The target is a dCMP deaminase family protein from a Neisseriaceae bacterium.

Target sequence: MEYQQKWDQRLLDMAQFVSGWSKDPSTQVGAVIVDEDNRIVSVGYNGFAKKVKDCKNRLNNRDIKYKMIVHGEINAILFANKSTKGCTLYTYPFMPCSNCAPIIINSGIKRVVSYLDNNPRWTESFKLSTEQFSEAEVELILVERKKS

Starting nanobody, numbered sequentially along the chain: QVQLQESGGGLVQAGGSLRLSCAASERTFSNLVMGWFRQGPGKEREFAAAIDWVFGFTYYADSVKGRFTISRDNDKNTVYLQMNSLKPDDTAVYYCAASKFFSTGRNSLEEGYDYWGQGTQVTVSS

The predicted pose of the binder on its target:
Amino acid sequence: MEYQQKWDQRLLDMAQFVSGWSKDPSTQVGAVIVDEDNRIVSVGYNGFAKKVKDCKNRLNNRDIKYKMIVHGEINAILFANKSTKGCTLYTYPFMPCSNCAPIIINSGIKRVVSYLDNNPRWTESFKLSTEQFSEAEVELILVERKKS
Amino acid sequence: QVQLQESGGGLVQAGGSLRLSCAASERTFSNLVMGWFRQGPGKEREFAAAIDWVFGFTYYADSVKGRFTISRDNDKNTVYLQMNSLKPDDTAVYYCAASKFFSTGRNSLEEGYDYWGQGTQVTVSS
């Protein structure tokens, strides 16, 4: 428990660092996938598909952006050079949404670690993600942010 | 630091009911999951029930499903265990526990909990 909690914090810090690469003007999401030895398998951040123009007109048009953007955790799964079966996924700033949860489950990821987020706008989506992870025996861990 | 104080234990006849309470010293992210464990005479401590503060999900051991109900009072920072249809096999010391993080895989495991109360005795007589 204590050993893995230290690694969980390190890898959440890395997901935060990766989130800063996103061009999304509102929500920047970072993801890190590691194997059972805590070796990095992949990273990802939210953005448009490779070679698709991510110009400001598209990024600032919410309707277009939501239809074209790929979530950071999905990119991390797709960019992995080896199977993600049995791996742990770290996401920042919050846990995966209800649309991403089934993809994460089918990728073979066994453990998801994120920060707790209290935004009521996303509560239903996060509740549905938690139900899916629980039924699929994917462990979800939500940790508090520390200010000091 | 969270301090936990159990109350409500005692002696009750089989078929009766008791309500246990566990008051936490503060409502913070440090008690995202609160639960009850019990240890009967000559037995290992076992999980009974838990509730999370994040989504309000409840979790029960098979041995208590349908008879025990866990609930939380948001204003009093207190968790309750309503125990109905009590049996002599429910005789145990009941411990309140709290975790500083949410986990879907550890709510029934002792190692998933960071803070423990001192326990309250429940005795069910025939």

All structures and binding effects here are computed estimates, and none has been tested in the lab.

## Variant 1: positions 29 and 103

Changing the nanobody's phenylalanine 29 to arginine and serine 103 to aspartate is expected to weaken the complex. In the starting design, Phe29 in CDR1 rests against the target's Leu116, Asn118 and Glu144, while Ser103 in CDR3 hydrogen bonds to its Glu139. The variant cannot be placed reliably, so its contacts are unknown. Repulsion between Asp103 and Glu139 is one plausible cause. The starting design remains the current lead.

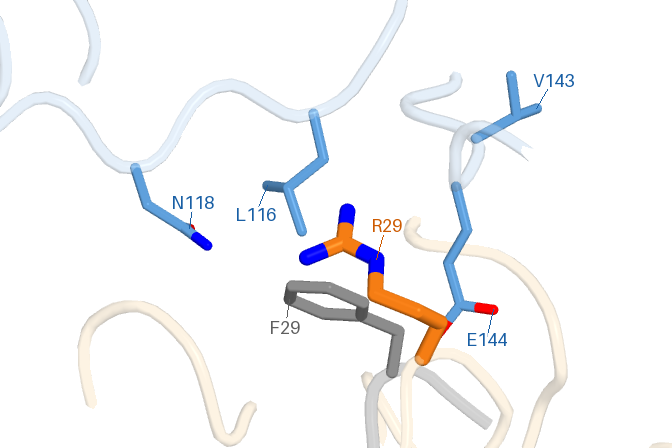
Phenylalanine 29 to arginine, overlaid on the earlier pose near Leu116, Asn118 and Glu144, with the old side chain gray, the new one orange and target residues blue. Throughout, dashed lines are the polar contacts of just the one model drawn; only those that persist from model to model count as bonds in the text.

## Variant 2: positions 106 and 112

Judged against the current lead, the predicted effect of arginine 106 to glutamine with glycine 112 to asparagine is weaker binding. In CDR3, Arg106 touches the target's Met1 and forms a salt bridge with Glu139, although it also lies near the target's positive Arg111. Gly112 only grazes Met1. Glutamine cannot make that salt bridge, but with no trustworthy model of this complex, the cause stays open. Neither change is kept.

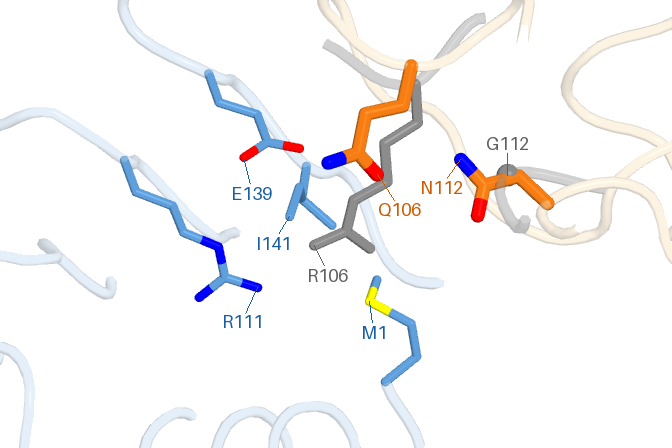
Arginine 106 to glutamine and glycine 112 to asparagine, with target Met1, Arg111 and Glu139.

## Variant 3: positions 29 and 105

Next come phenylalanine 29 to serine and glycine 105 to arginine, and the prediction is stronger binding. Ser29 trades the ring's contacts for a hydrogen bond to the target's Glu144. In CDR3, Arg105 lies against target Glu139, which the glycine hardly reached. A hydroxyl and a positive side chain both suit acidic neighbors, so either could be responsible. This variant becomes the current lead.

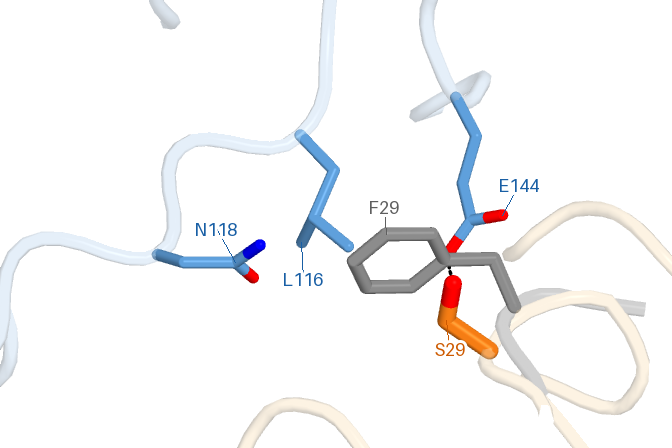
Phenylalanine 29 to serine, with target Leu116, Asn118 and Glu144.

## Variant 4: positions 29 and 55

Serine 29 to alanine plus phenylalanine 55 to valine should weaken the complex, according to the model. Ala29 still touches the target's Glu144 but cannot hydrogen bond through its side chain. Phe55 in CDR2 covers Phe126, Lys127 and Thr130 on a target helix, along with Leu142 on a strand. Val55 merely brushes Thr123, Phe126 and Lys127, and is probably too short to fill the space. Both changes are dropped.

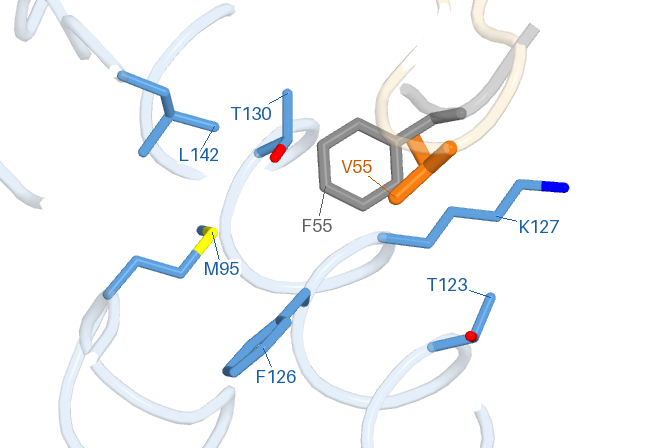
Phenylalanine 55 to valine, with target Phe126, Lys127, Thr130 and Leu142.

## Variant 5: positions 29, 32 and 106

The computed effect of serine 29 to valine, leucine 32 to alanine and arginine 106 to leucine is roughly neutral. Val29 touches the target's Glu144 without the hydrogen bond, and Ala32 in CDR1 meets Leu116 where the leucine met Glu144. Leu106 stays against Met1 but loses the Glu139 salt bridge, while the binder's Phe101 picks up target Val143. Neither lost polar contact looks indispensable, though gains may be masking losses. The current lead stands.

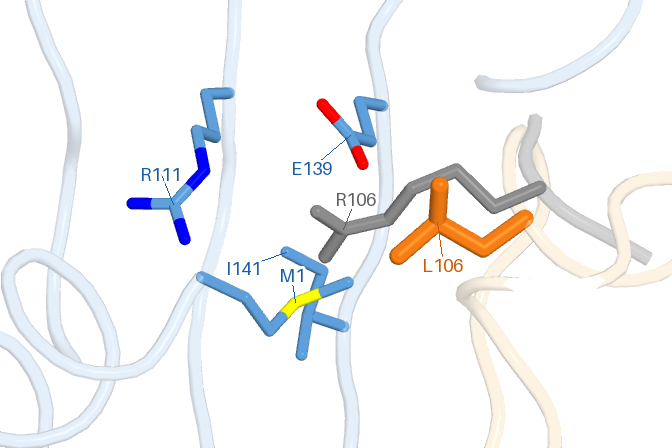
Arginine 106 to leucine, with target Met1, Arg111 and Glu139.

## Variant 6: positions 53 and 104

For tryptophan 53 to phenylalanine with threonine 104 to leucine, the predicted call is enhanced binding. Position 53 in CDR2 has no lasting target contact either way. Thr104 in CDR3 hydrogen bonds to the backbone of the target's Leu140. Leu104 preserves the main-chain pairing, adds a backbone hydrogen bond to Glu139, and nestles among Thr130, Phe133, Ser134 and Leu140.

Burying a hydrophobic side chain between helix and strand is the likeliest source of the gain. It comes even though the binder's Arg106 loses its salt bridge and Phe102 leaves target Thr130. Both changes go forward.

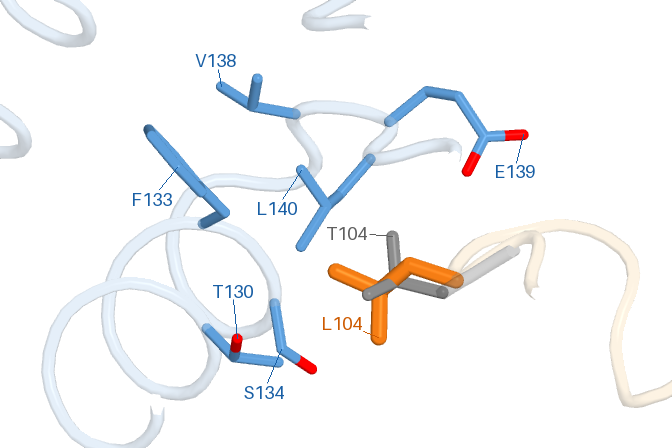
Threonine 104 to leucine, with target Thr130, Phe133, Ser134 and Leu140.

## Variant 7: positions 32 and 55

Leucine 32 to asparagine together with phenylalanine 55 to arginine is expected to weaken the complex greatly. In the current lead, Leu32 sits against the target's Leu116 and Glu144, and Phe55 spans helix and strand. No dependable pose emerges for the variant. Both changes put polar groups on partly greasy surfaces, and Arg55 might also be repelled by target Lys127. Neither is retained.

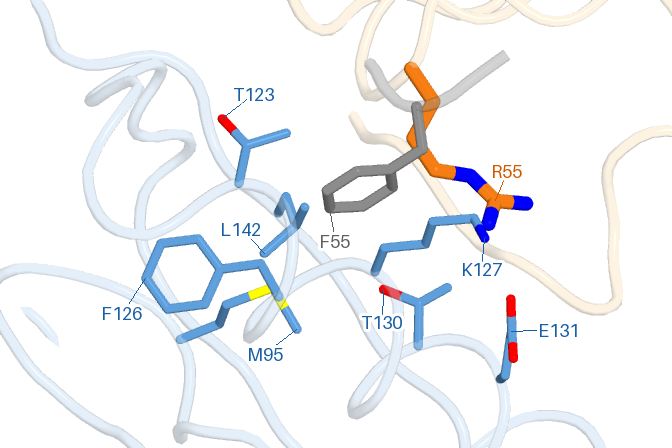
Phenylalanine 55 to arginine, with target Phe126, Lys127, Thr130 and Leu142.

## Variant 8: positions 30, 57 and 112

Against the current lead, serine 30 to leucine, phenylalanine 57 to tyrosine and glycine 112 to threonine give a predicted improvement. Leu30 in CDR1 gives up a hydrogen bond to the target's Glu144. Tyr57 in CDR2 keeps Thr130 but leaves Lys127 and Glu131, and Thr112 just reaches Met1. Elsewhere, the binder's Phe101 gains target Ile141, while Arg105 loses a hydrogen bond to the Glu137 backbone. These contacts don't readily explain the gain. All three changes enter the current lead.

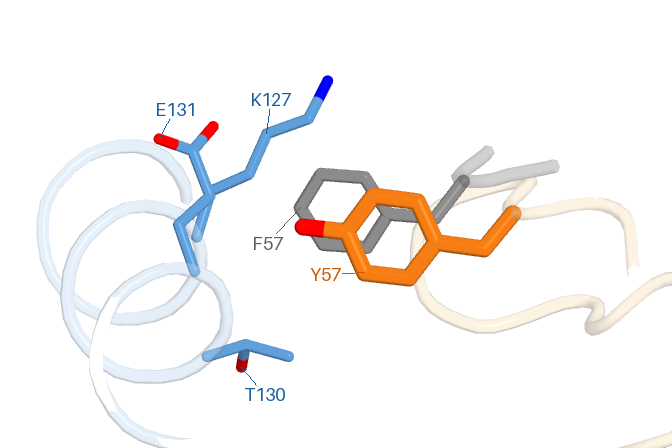
Phenylalanine 57 to tyrosine, with target Lys127, Thr130 and Glu131.

## Variant 9: positions 104 and 105

With leucine 104 to threonine and arginine 105 to threonine, the model calls for much weaker binding. Thr104 hydrogen bonds to the target backbone at Val138 and Leu140, but no longer reaches Thr130, Phe133 or Ser134. Arg105 runs along target Glu137, Val138 and Glu139, whereas Thr105 touches only Glu139. The new polar contacts apparently cannot repay the lost packing, and the variant is set aside.

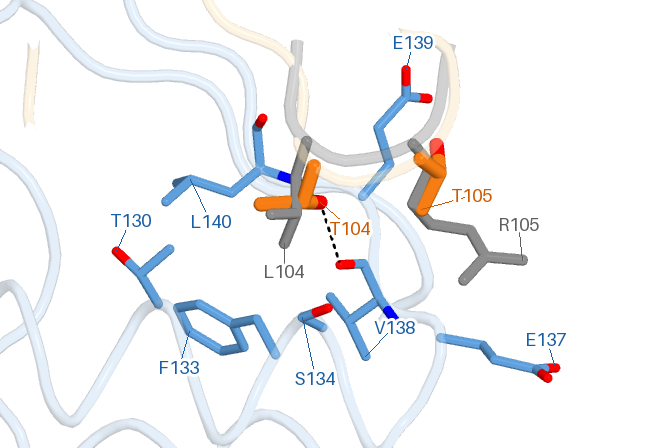
Leucine 104 and arginine 105 each changed to threonine, with target Phe133, Glu137, Glu139 and Leu140.

## Variant 10: positions 105, 106 and 111

Arginine 105 to lysine, arginine 106 to tyrosine and glutamate 111 to glutamine are together expected to weaken the complex substantially. Lys105 keeps the backbone hydrogen bond to the target's Glu139 and adds one to the Glu137 backbone, but stops packing against Glu137 and Val138. Tyr106 presses on Glu139, which the arginine only skimmed, and Gln111 in CDR3 touches Met1 as before. Arginine's broad tip may matter at 105, but the contacts hardly account for so large a drop. The current lead is unchanged.

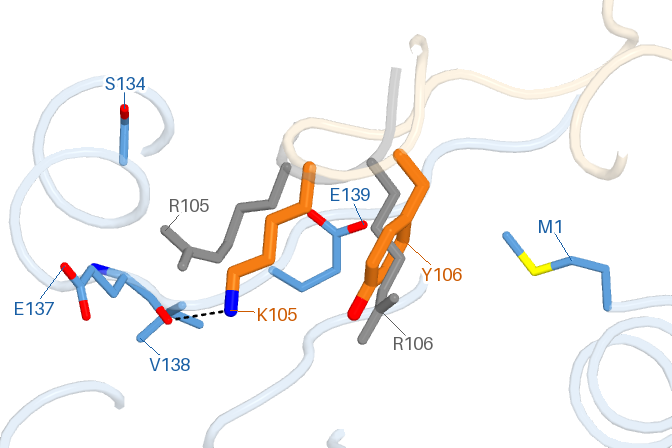
Arginine 105 to lysine and arginine 106 to tyrosine, with target Glu137, Val138 and Glu139.

## Variant 11: positions 101 and 106

The modeled effect of phenylalanine 101 to isoleucine with arginine 106 to glycine is an improvement. In CDR3, Ile101 contacts the target's Gln5 and Val143, where the ring lay on Ile141. Position 106 only brushes Glu139 before and after, so little is sacrificed there. The branched side chain may fit better, or glycine may relax the loop. This becomes the current lead.

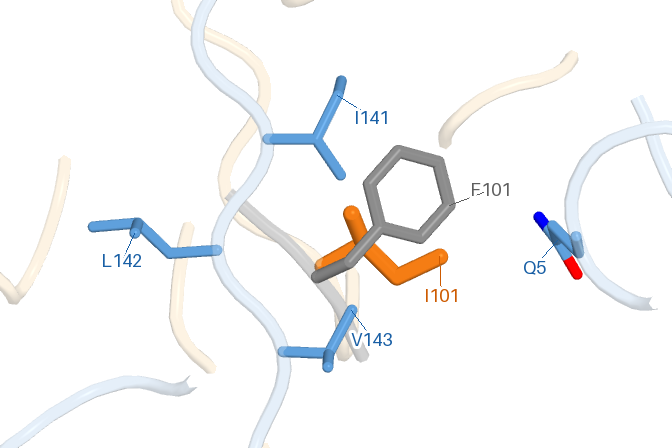
Phenylalanine 101 to isoleucine, with target Gln5, Ile141 and Val143.

## Variant 12: positions 107 and 111

Asparagine 107 to tyrosine and glutamate 111 to lysine draw a prediction of essentially unchanged binding. Neither original CDR3 residue holds a stable target contact. Tyr107 makes none either, and Lys111 only grazes the target's Met1. The binder's Leu32 swaps target Leu116 for Val143. These positions seem peripheral enough to tolerate even a charge reversal, and the changes are not adopted.

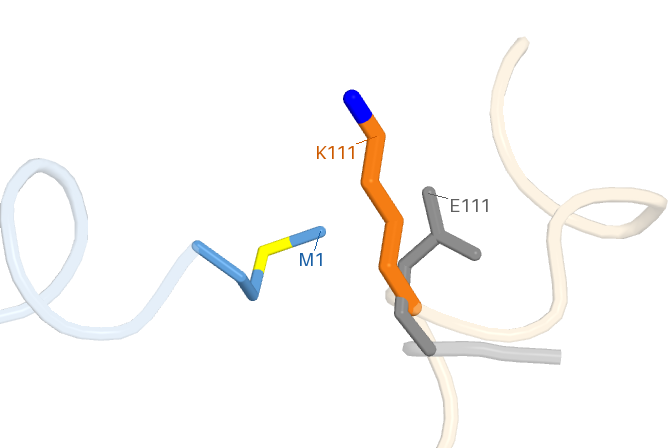
Glutamate 111 to lysine, with target Met1.

## Variant 13: positions 30 and 102

Leucine 30 to tyrosine plus phenylalanine 102 to tryptophan is expected to loosen the complex. Tyr30 loses the leucine's faint contact with target Glu144. Trp102 in CDR3, like the phenylalanine, lies on Leu140 and Leu142 and pairs with the Leu142 backbone. However, the binder's Leu32 leaves target Leu116, and Tyr57 and Leu104 both leave Thr130. The larger ring may be nudging its neighbors off the surface. The current lead stays.

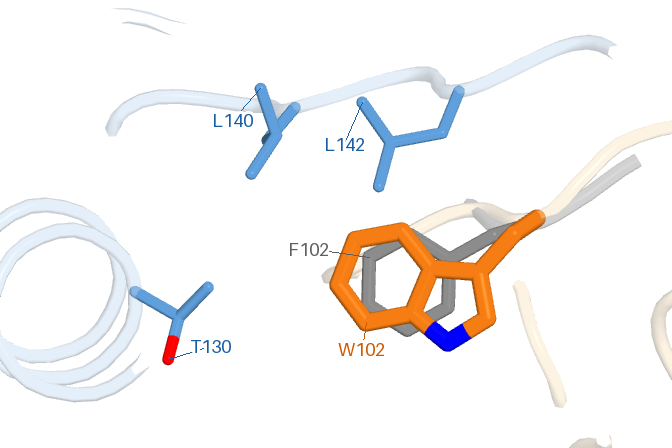
Phenylalanine 102 to tryptophan, with target Thr130, Leu140 and Leu142.

## Variant 14: positions 104 and 112

Relative to the current lead, leucine 104 to threonine with threonine 112 to alanine brings a large predicted reduction in binding. Thr104 holds on to the target's Leu140 but loses Thr130, Phe133 and Ser134. Positions 104 and 105 also lose their backbone hydrogen bonds to Glu139. Position 112 goes from no stable contact to a faint one with Met1, so removing the leucine is the more probable cause. Both changes are discarded.

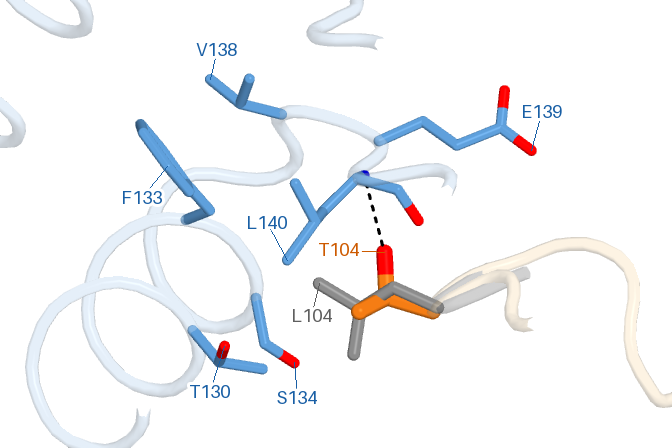
Leucine 104 to threonine, with target Thr130, Phe133, Ser134 and Leu140.

## Variant 15: positions 29, 32 and 54

For serine 29 to tyrosine, leucine 32 to lysine and valine 54 to tyrosine, the predicted call is reduced binding. Lys32 keeps the target's Leu116 and forms a salt bridge with Glu144. Tyr54 in CDR2 extends beyond Leu116 to Asp117 and Leu142, hydrogen bonding to the Asp117 backbone. Meanwhile, Tyr29 loses Glu144 and the binder's Ile101 loses target Gln5. The new contacts may not repay those losses or the cost of stripping water from polar groups. Nothing carries forward.

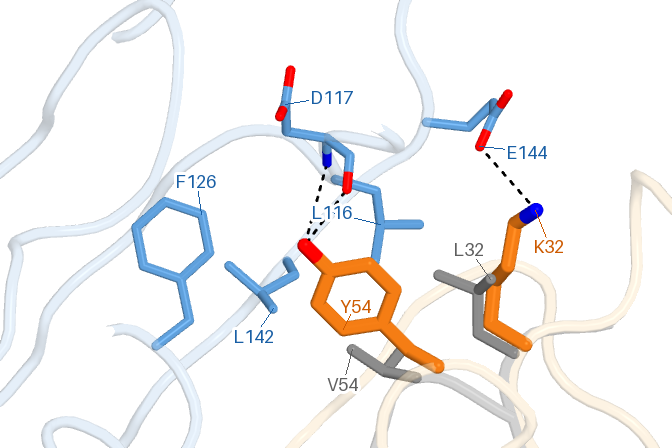
Valine 54 to tyrosine and leucine 32 to lysine, with target Leu116, Asp117, Leu142 and Glu144.

## Variant 16: positions 102 and 103

Phenylalanine 102 to tryptophan with serine 103 to glutamine is expected to weaken the complex sharply. Gln103 leans on the target's Ile141 and forfeits the serine's hydrogen bond to Glu139. Trp102 again keeps its local contacts, while the binder's Tyr57 leaves target Thr130 and Leu32 shifts from Leu116 and Glu144 to Val143. The drop exceeds that of variant 13, hinting that Ser103 matters too. The current lead holds.

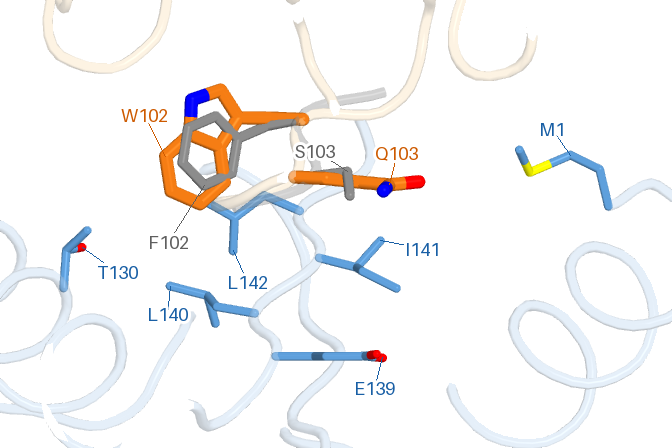
Phenylalanine 102 to tryptophan and serine 103 to glutamine, with target Glu139, Leu140, Ile141 and Leu142.

## Variant 17: positions 30, 34 and 104

The computed effect of leucine 30 to serine, methionine 34 to valine and leucine 104 to threonine is a steep loss of binding. In CDR1, position 30 only skims target Glu144 either way, and position 34 makes no sustained contact. Thr104 again loses the helix, and the binder's Phe102 reaching target Thr130 does not appear to compensate. Every return to threonine at 104 fares badly despite different accompanying changes, which points strongly to the leucine. These changes are dropped.

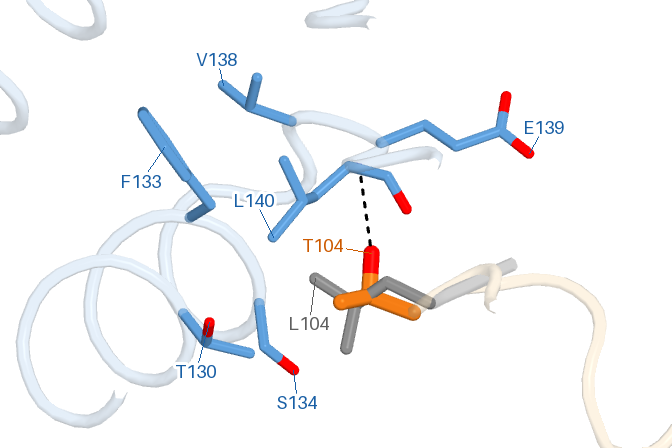
Leucine 104 to threonine, with target Thr130, Phe133, Ser134 and Leu140.

## What this target wants

The best design overall is variant 11, which accumulates the changes from variants 3, 6, 8 and 11. Its interface is modeled with confidence, and it is predicted to bind far better than the starting nanobody.

Final sequence: QVQLQESGGGLVQAGGSLRLSCAASERTSLNLVMGWFRQGPGKEREFAAAIDFVFGYTYYADSVKGRFTISRDNDKNTVYLQMNSLKPDDTAVYYCAASKIFSLRGNSLEETYDYWGQGTQVTVSS

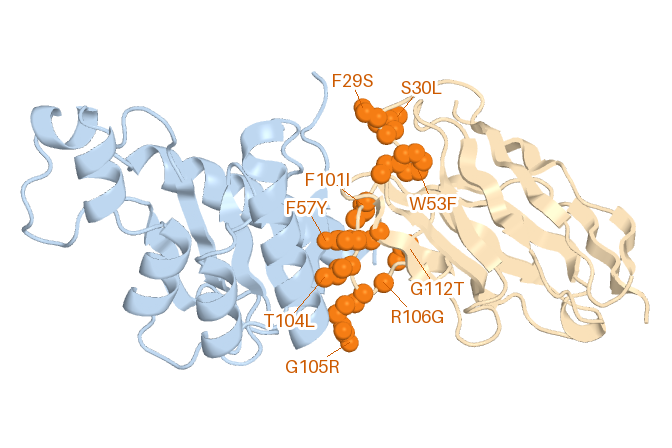
The whole final complex, with the target pale blue, the binder pale orange and side chains that differ from the start as orange spheres.

The predictions favor a CDR3 that pairs its backbone with the target strand at Leu140 and Leu142 and fills the space beside the helix with hydrophobic side chains. Leucine at binder position 104 has the best support, with phenylalanine at 102 alongside. They also favor a small hydroxyl at 103 for target Glu139 and arginine at 105 along Glu137 and Glu139. Isoleucine at 101, facing Gln5 and Val143, does well in combination with glycine at 106.

In the other loops, the models prefer phenylalanine at 55 to bridge helix and strand, with Tyr57 beside target Thr130. The binder's Leu32 and Val54 cover target Leu116, and Ser29 offers a hydrogen bond to Glu144, though that bond may be dispensable.

The predictions argue against threonine at 104, tryptophan at 102, a small or charged residue at 55, and aspartate or glutamine at 103. Each was tried only alongside other changes, so these are trends. Extra salt bridges and hydrogen bonds do not reliably improve predicted binding here, and preserving the hydrophobic fit appears to matter more.